# Shaping a nanobody against a Pseudomonas CdiI immunity protein

An aspartate on one of the target's helices offers a negative charge, and the starting nanobody meets it with an arginine, a leucine and a proline. The target is a CdiI immunity protein domain-containing protein from Pseudomonas.

Target sequence: MKKEQYANLSRLLGCYFHQDWTKEFLNSNHALEEIVKCEPVSCLRDSVKEIEHLLSQSMTETDYSELMASSLGCYFEPSGENTHYSDWLSKMAIYFKSQQ

Starting nanobody: QVQLQESGGGLVQAGGSLRLSCAASGNLSNILRIGWYRQAPGKERELVASISAYGITYYADSVKGRFTISRDNAKNTVYLQMNSLKPEDTAVYYCAAALADYTGLSPDEPEAYKYWGQGTQVTVSS

This is the structural model for those sequences.
């Protein structure tokens, strides 16, 4: 259900924010920069659509944490960078849009 | 850059209502969140309410149920509807914008907000 609906986002999160992501990237911005550098524009565009759908769902931060970690395979925790899932996802969508 | 202009402040009796407006102009594509802060004399500036680019809202406990933040994307304007006003709400109210390209600071902290309006006075008489 959720994994198919967010397939592009899930792939990006699993690939770049994997279990050992802090060994590859200095911080979440560094990983996002690598995504923009390495991924096709169509992937960024499709991921923005998925992020915007996710943000439209009236979720709590606990709901975001459960979905992102358990269903979408994201090992990055926004609280470790003093932010919330909702703001981090918003930042990602805004950043990916700026690259189109 | 971003320019923010507040309006709608004034003098009102306790129990009354005011609606503040924050008109944003300039390069708005990088705004993550717009917030309303207030500062009473001798006190620190405090967050009252904020709304993200995607409509996600936050309210300080002191205003929950009385204040409503909203945005009109066509007008690039954020509103703060303030109902059931109390003398304790008396302050200068500031609109502020946090940008998406800034990390390491919580958007709940005033330091995360790069752009600020000039402020509008709200005075609630008893």
């Amino acid at each position: 259900m959720k994994k198919e609906q967010y397939a592009n986002l899930s792939r990006l999160l699993g690939c770049y924010f994997h279990q050992d992501w802090t060994k590859e990237f200095l911080n979440s911005n560094h990983a996002l920069e690598e995504i923009v550098k390495c991924e096709p524009v169509s992937c960024l565009r499709d991921s923005v659509k998925e992020i915007e759908h996710l943000l439209s769902q009236s979720m709590t931060e606990t709901d975001y944490s459960e979905l992102m970690a358990s269903s979408l395979g994201c090992y990055f925790e926004p609280s470790g960078e003093n932010t919330h899932y909702s703001d981090w996802l918003s930042k990602m969508a805004i950043y990916f849009k700026s690259q189109q | 850059q971003v320019q923010l202009q507040e309006s709608g402040g004034g003098l009102v009796q306790a129990g009354g209502s005011l609606r503040l407006s924050c008109a944003a102009s300039g390069n708005l594509s990088n705004i993550l969140r717009i917030g309303w802060y207030r500062q009473a004399p001798g006190k620190e500036r405090e967050l009252v309410a904020s709304i993200s680019a995607y409509g996600i809202t936050y309210y300080a406990d002191s205003v929950k149920g009385r204040f409503t933040i909203s945005r009109d994307n066509a007008k690039n304007t954020v509103y703060l509807q303030m109902n059931s006003l109390k003398p304790e709400d008396t302050a200068v109210y500031y609109c502020a914008a946090a940008l998406a390209d800034y990390t390491g600071l919580s958007p709940d902290e005033p330091e995360a907000y790069k752009y600020w309006g000039q402020g509008t006075q709200v005075t609630v008489s008893s």

None of these binders has been made or tested; structures and binding effects alike are predicted. Numbering is sequential along each chain and follows no antibody scheme. Residues belong to the binder unless marked as the target's.

The aspartate is target D87. In CDR1, R33 forms a salt bridge with it, while L32 lies against target D87, S90 and K91. In CDR2, Y54 hydrogen-bonds to target E52 and nestles against target L55, S90 and A93. CDR3 reaches the target loop carrying N82 and H84. This design is our first lead.

## A53S/I56P/L105G/S106P

The binder with A53S/I56P/L105G/S106P is predicted to be a weaker hit than the current lead. P106 stays against target N82 but loses serine's backbone hydrogen bond to it. P56 only grazes target L55 and S86, positions 53 and 105 give up faint contacts, and Y54 loses its hydrogen bond to target E52. Proline restricts the backbone and lacks an amide hydrogen, which may matter here, but no mutation is isolated.

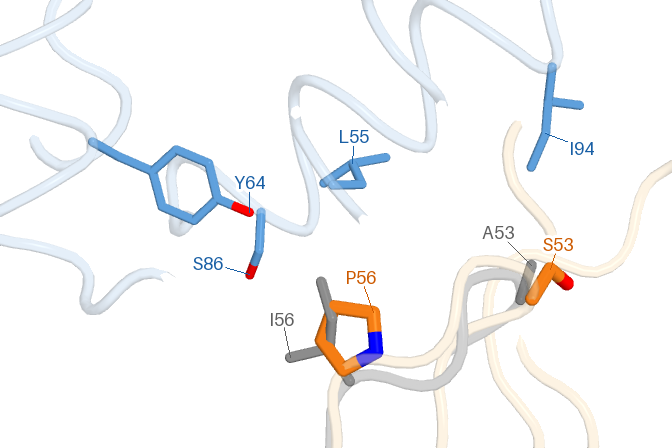
I56P and A53S near target L55, Y64, S86 and I94, with old side chains gray, new ones orange and target residues blue. Each close-up shows one of several predicted models, with close polar atoms joined by dashes; the text goes by what most predictions agree on, which may be fewer bonds.

## L32K

For L32K, predicted binding moves sharply downward. Leucine rests on target D87, S90 and K91, whereas the lysine variant cannot be placed reliably. The likely problem is a charge in a snug spot that suits a hydrophobic side chain, beside the already positive target K91.

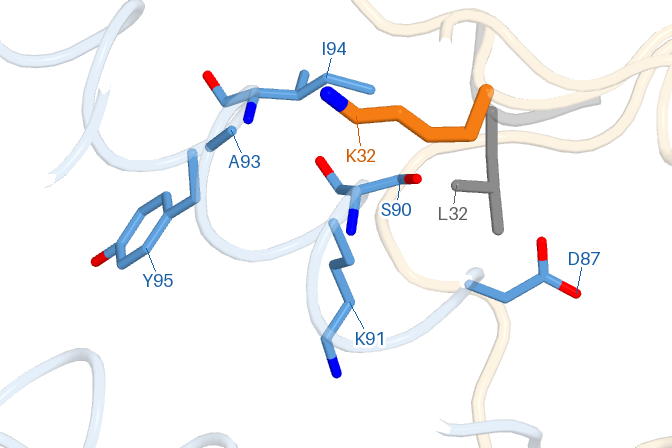
L32K laid onto the earlier design's pose, near target D87, S90, K91 and I94.

## I56H

I56H is predicted to strengthen binding. Isoleucine leans on target S86. Histidine keeps that contact, adds packing against target L55, and hydrogen-bonds to the target's L55 backbone and Y64. Its ring can both pack and pair with polar groups, which plausibly explains the gain in CDR2. This variant becomes the current lead.

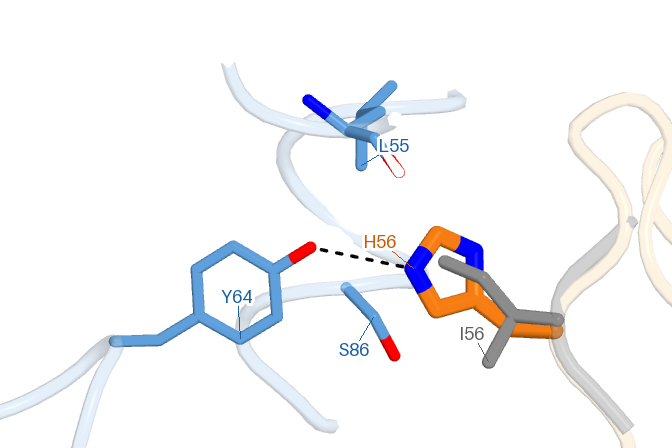
I56H beside target L55, Y64 and S86.

## Y58R/E109L

Y58R/E109L is expected to raise affinity for the target. Tyrosine 58 in CDR2 has no lasting contact, but arginine lies against target H84 and forms a salt bridge with target D87. Position 109 in CDR3 has no stable partner either way. The new charge pair is the likelier cause, though the mutations are not separated. Both are carried forward.

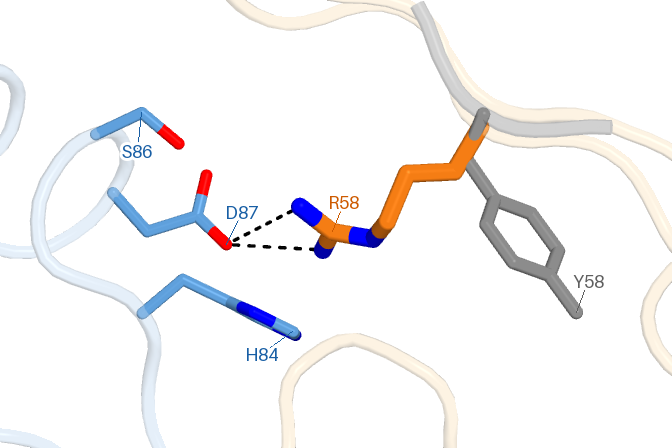
Y58R with target H84, S86 and D87.

## Y102P/G104A

With Y102P/G104A, modelled binding worsens. In CDR3, tyrosine only brushes target N29 and K91, while proline packs against target N29 and Y95 and makes a backbone hydrogen bond to the former. Position 104 loses a faint touch on target E81. Meanwhile D108 comes close to target D87, so repulsion between the acids may outweigh the added contacts.

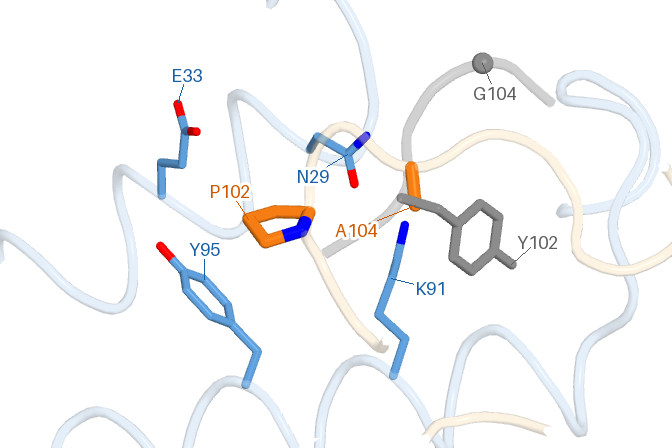
Y102P and G104A near target N29, K91 and Y95, with the old binder laid onto the new pose.

## R33K/A100G/L105I/S106K

R33K/A100G/L105I/S106K is expected to weaken binding greatly. In the current lead, R33 pairs with target D87, A100 sits against target K91 and I94, and S106 meets target N82. The variant has no trustworthy binding position, so its contacts cannot tell us which mutation does the damage.

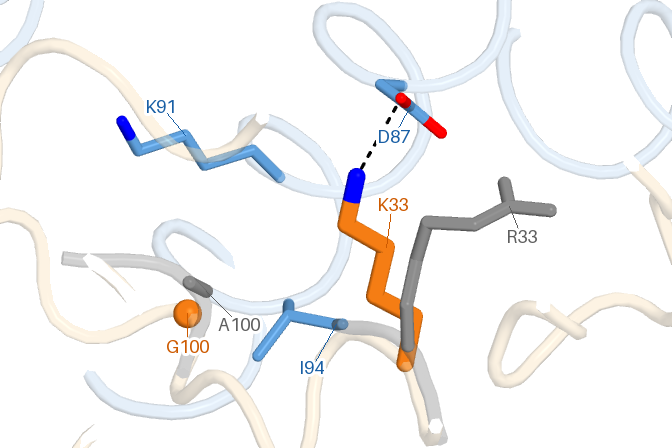
A100G and R33K with target D87, K91 and I94.

## N30Q/A98L/L105F/A112G

The binder with N30Q/A98L/L105F/A112G is predicted to be a stronger hit than the current lead. Q30 in CDR1 still skims target I94 and now also target S98, while F105 in CDR3 gains a light touch on target N82. Positions 98 and 112 make no lasting contact, and A100 loses its packing on target K91. These small shifts do not explain the gain. All four mutations pass into the current lead.

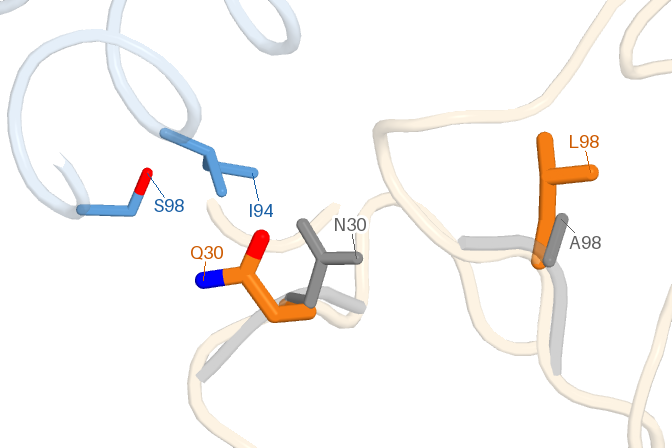
N30Q and A98L, shown with target I94 and S98.

## D108Y

For D108Y, the predicted direction of binding is downward. Aspartate in CDR3 hydrogen-bonds to target H84; tyrosine bonds to and packs against both target H84 and D87. However, the R58 salt bridge and L32 packing at target D87 disappear, as does the H56 bond to the target L55 backbone. The bulky ring seems to win its contacts at its neighbours' expense.

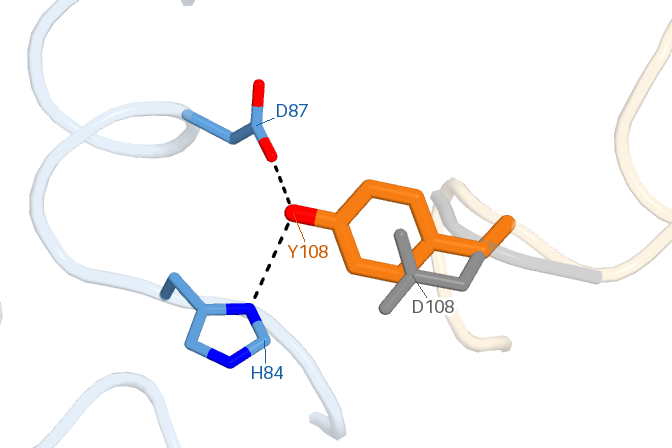
D108Y beside target H84 and D87.

## S106I

S106I is predicted to weaken binding. Either side chain rests against target N82, and A100 regains target K91, but D108 loses its hydrogen bond to target H84. A branched side chain may shift CDR3 enough to break that bond.

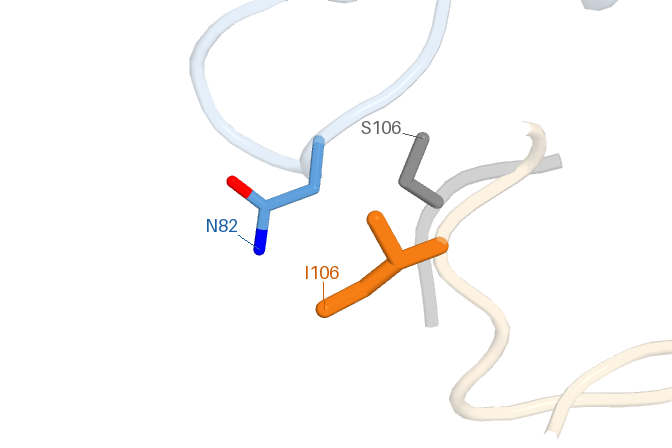
S106I next to target N82.

## Q30N/R33H/R58V/P107K

Q30N/R33H/R58V/P107K is expected to lower affinity substantially. Both arginine salt bridges to target D87 go: H33 offers a hydrogen bond instead, and V58 loses touch with the target. K107 forms its own bridge to that aspartate, apparently without compensating, while position 30 stays peripheral. Hydrogen bonds that the current lead makes from H56 to target L55, and from Y102 to target T83 and K91, also vanish.

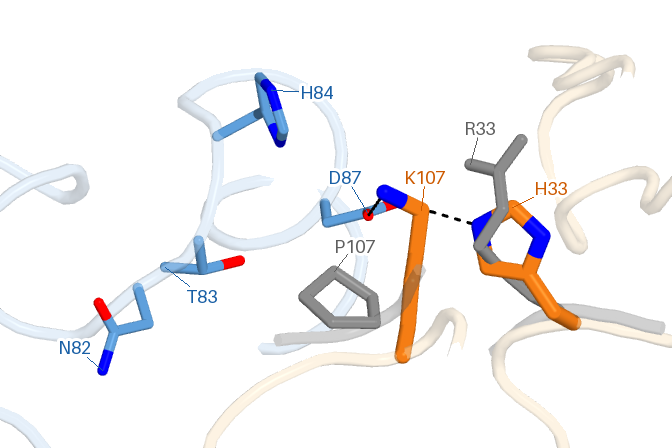
P107K and R33H with target N82, T83, H84 and D87.

## D108S

With D108S, computed binding worsens. Serine has no stable contact, so the hydrogen bond to target H84 is lost, and L32 slips off target D87. R58 gains a bond to target S86 and A100 regains target K91, seemingly too little in return. With both a smaller and a larger replacement faring worse, aspartate appears to reach target H84 without disturbing its neighbours.

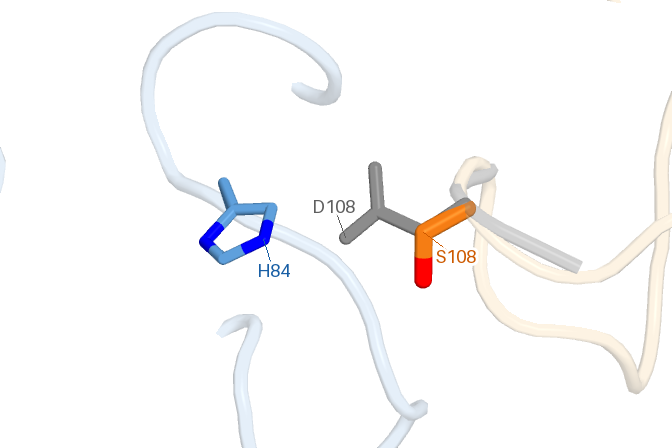
D108S near target H84.

## A100F

A100F is expected to leave binding about as it is. Alanine in CDR3 contacts target I94, and phenylalanine extends this to target Y95. There seems to be room for a ring but no clear reward, and the current lead keeps alanine.

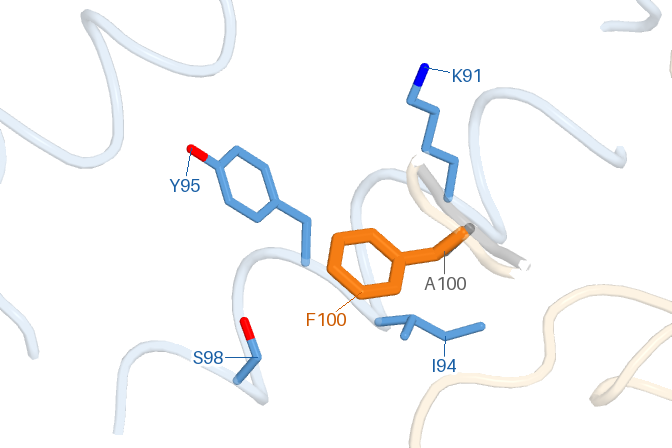
A100F with target K91, I94, Y95 and S98.

## L32N/R58N/P107Y/D108Q

The binder with L32N/R58N/P107Y/D108Q is predicted to be a far weaker hit than the current lead. N32 trades leucine's packing for a hydrogen bond to target S90 and contact with target I94. N58 loses the salt bridge to target D87, and Q108 only grazes target H84. Y107 keeps proline's partners, target T83 and D87, but Y102 loses its hydrogen bonds. The cost may be shared among these losses.

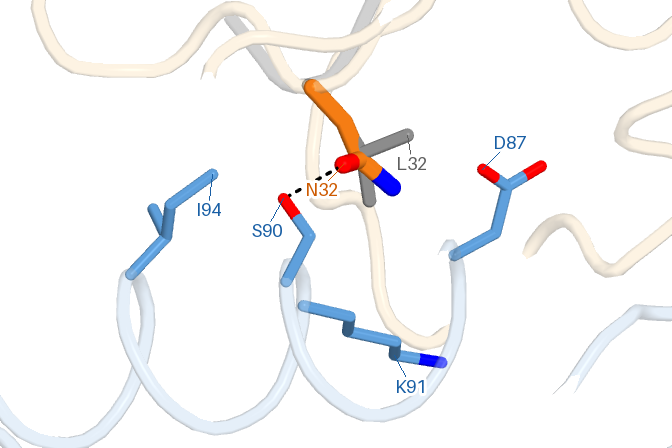
L32N among target D87, S90, K91 and I94.

## I31E/Y54K/A100Y/D108Y

For I31E/Y54K/A100Y/D108Y, predicted binding falls steeply, and no dependable complex emerges. Y54K removes the ring that lies against target E52, L55, S90 and A93, and I31E puts a charge near the hydrophobic target I94. Either could contribute, as could A100Y, and D108Y is already unfavorable alone.

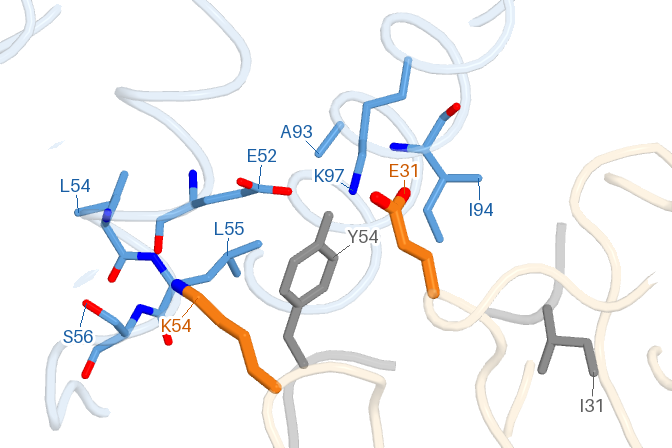
Y54K and I31E laid onto the earlier design's pose, near target E52, L55, A93 and I94.

## R33T/Y54R/A100L/D108Y

R33T/Y54R/A100L/D108Y is predicted to weaken binding severely. The variant's position on the target is uncertain, so we can reason only from what is removed. Threonine cannot form the R33 salt bridge to target D87, and arginine is probably a poor substitute for the flat Y54 ring. The share of each mutation is unknown.

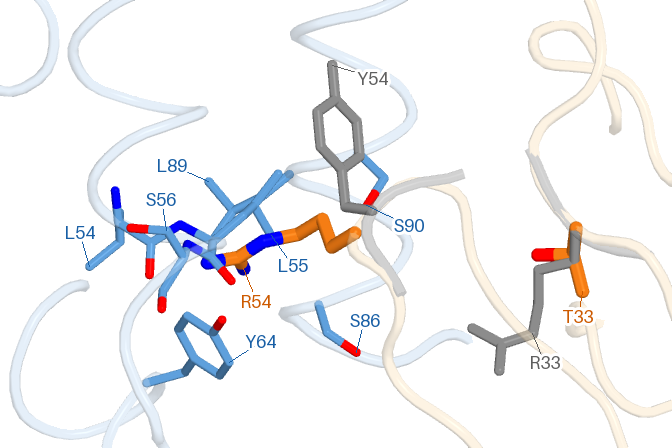
Y54R and R33T laid onto the earlier design's pose, near target L55, Y64, S86 and S90.

## R33H/R58Y/A100Q/P107Q

R33H/R58Y/A100Q/P107Q is expected to lower affinity greatly, and again the binder cannot be placed with confidence. Both arginines and the proline around target D87 are replaced, as is the alanine against target I94. Lost charge pairing is a reasonable explanation, though this variant does not isolate it.

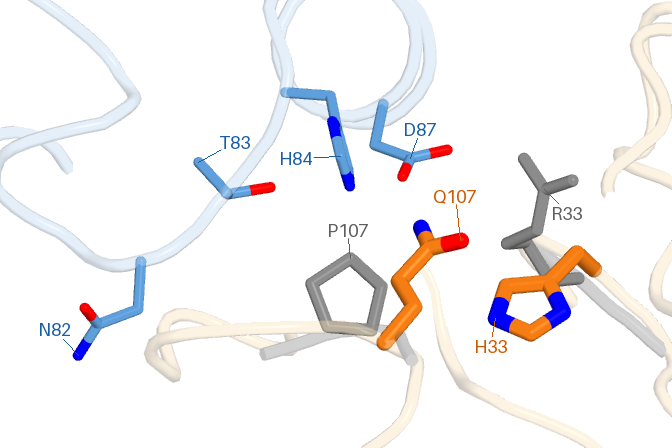
P107Q and R33H laid onto the earlier design's pose, near target N82, T83, H84 and D87.

## The final design

The best design overall carries N30Q/I56H/Y58R/A98L/L105F/E109L/A112G. It is predicted to bind far better than the starting nanobody, and its interface is modelled with confidence.

Final sequence: QVQLQESGGGLVQAGGSLRLSCAASGNLSQILRIGWYRQAPGKERELVASISAYGHTRYADSVKGRFTISRDNAKNTVYLQMNSLKPEDTAVYYCAALLADYTGFSPDLPEGYKYWGQGTQVTVSS

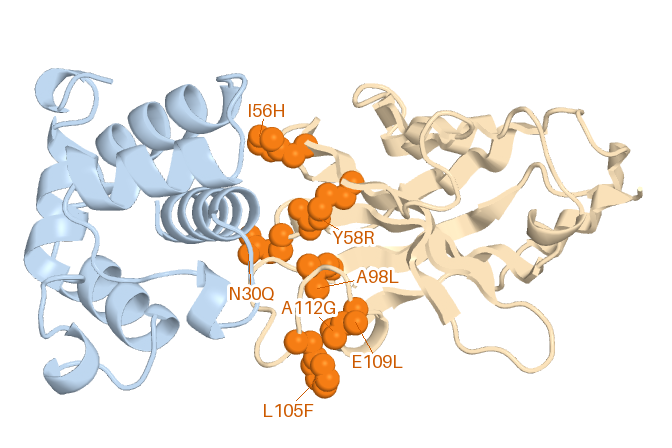
The whole final complex, with the target pale blue, the binder pale orange and side chains that differ from the start as orange spheres.

## What this target wants from a binder

The predictions favor positive charge around target D87, supplied by R33 and R58, with hydrophobic L32 and P107 packed alongside. Near target L55 they favor rings that also hydrogen-bond: Y54 to target E52, and H56 to the target backbone. Support for L32 and H56 comes from single mutations, whereas R33, Y54, R58 and P107 change only in combinations.

In CDR3, the predictions favor aspartate at 108 for target H84 and a small serine at 106 beside target N82, with Y102 bonding to target T83 and K91. Position 100 accepts either alanine or phenylalanine against target I94.

They argue against lysine at 32, isoleucine at 106, tyrosine or serine at 108, and combinations that strip out the arginines or Y54 or add loop prolines. Judge each new contact by what it displaces, since a side chain can touch more of the target while predicted binding falls.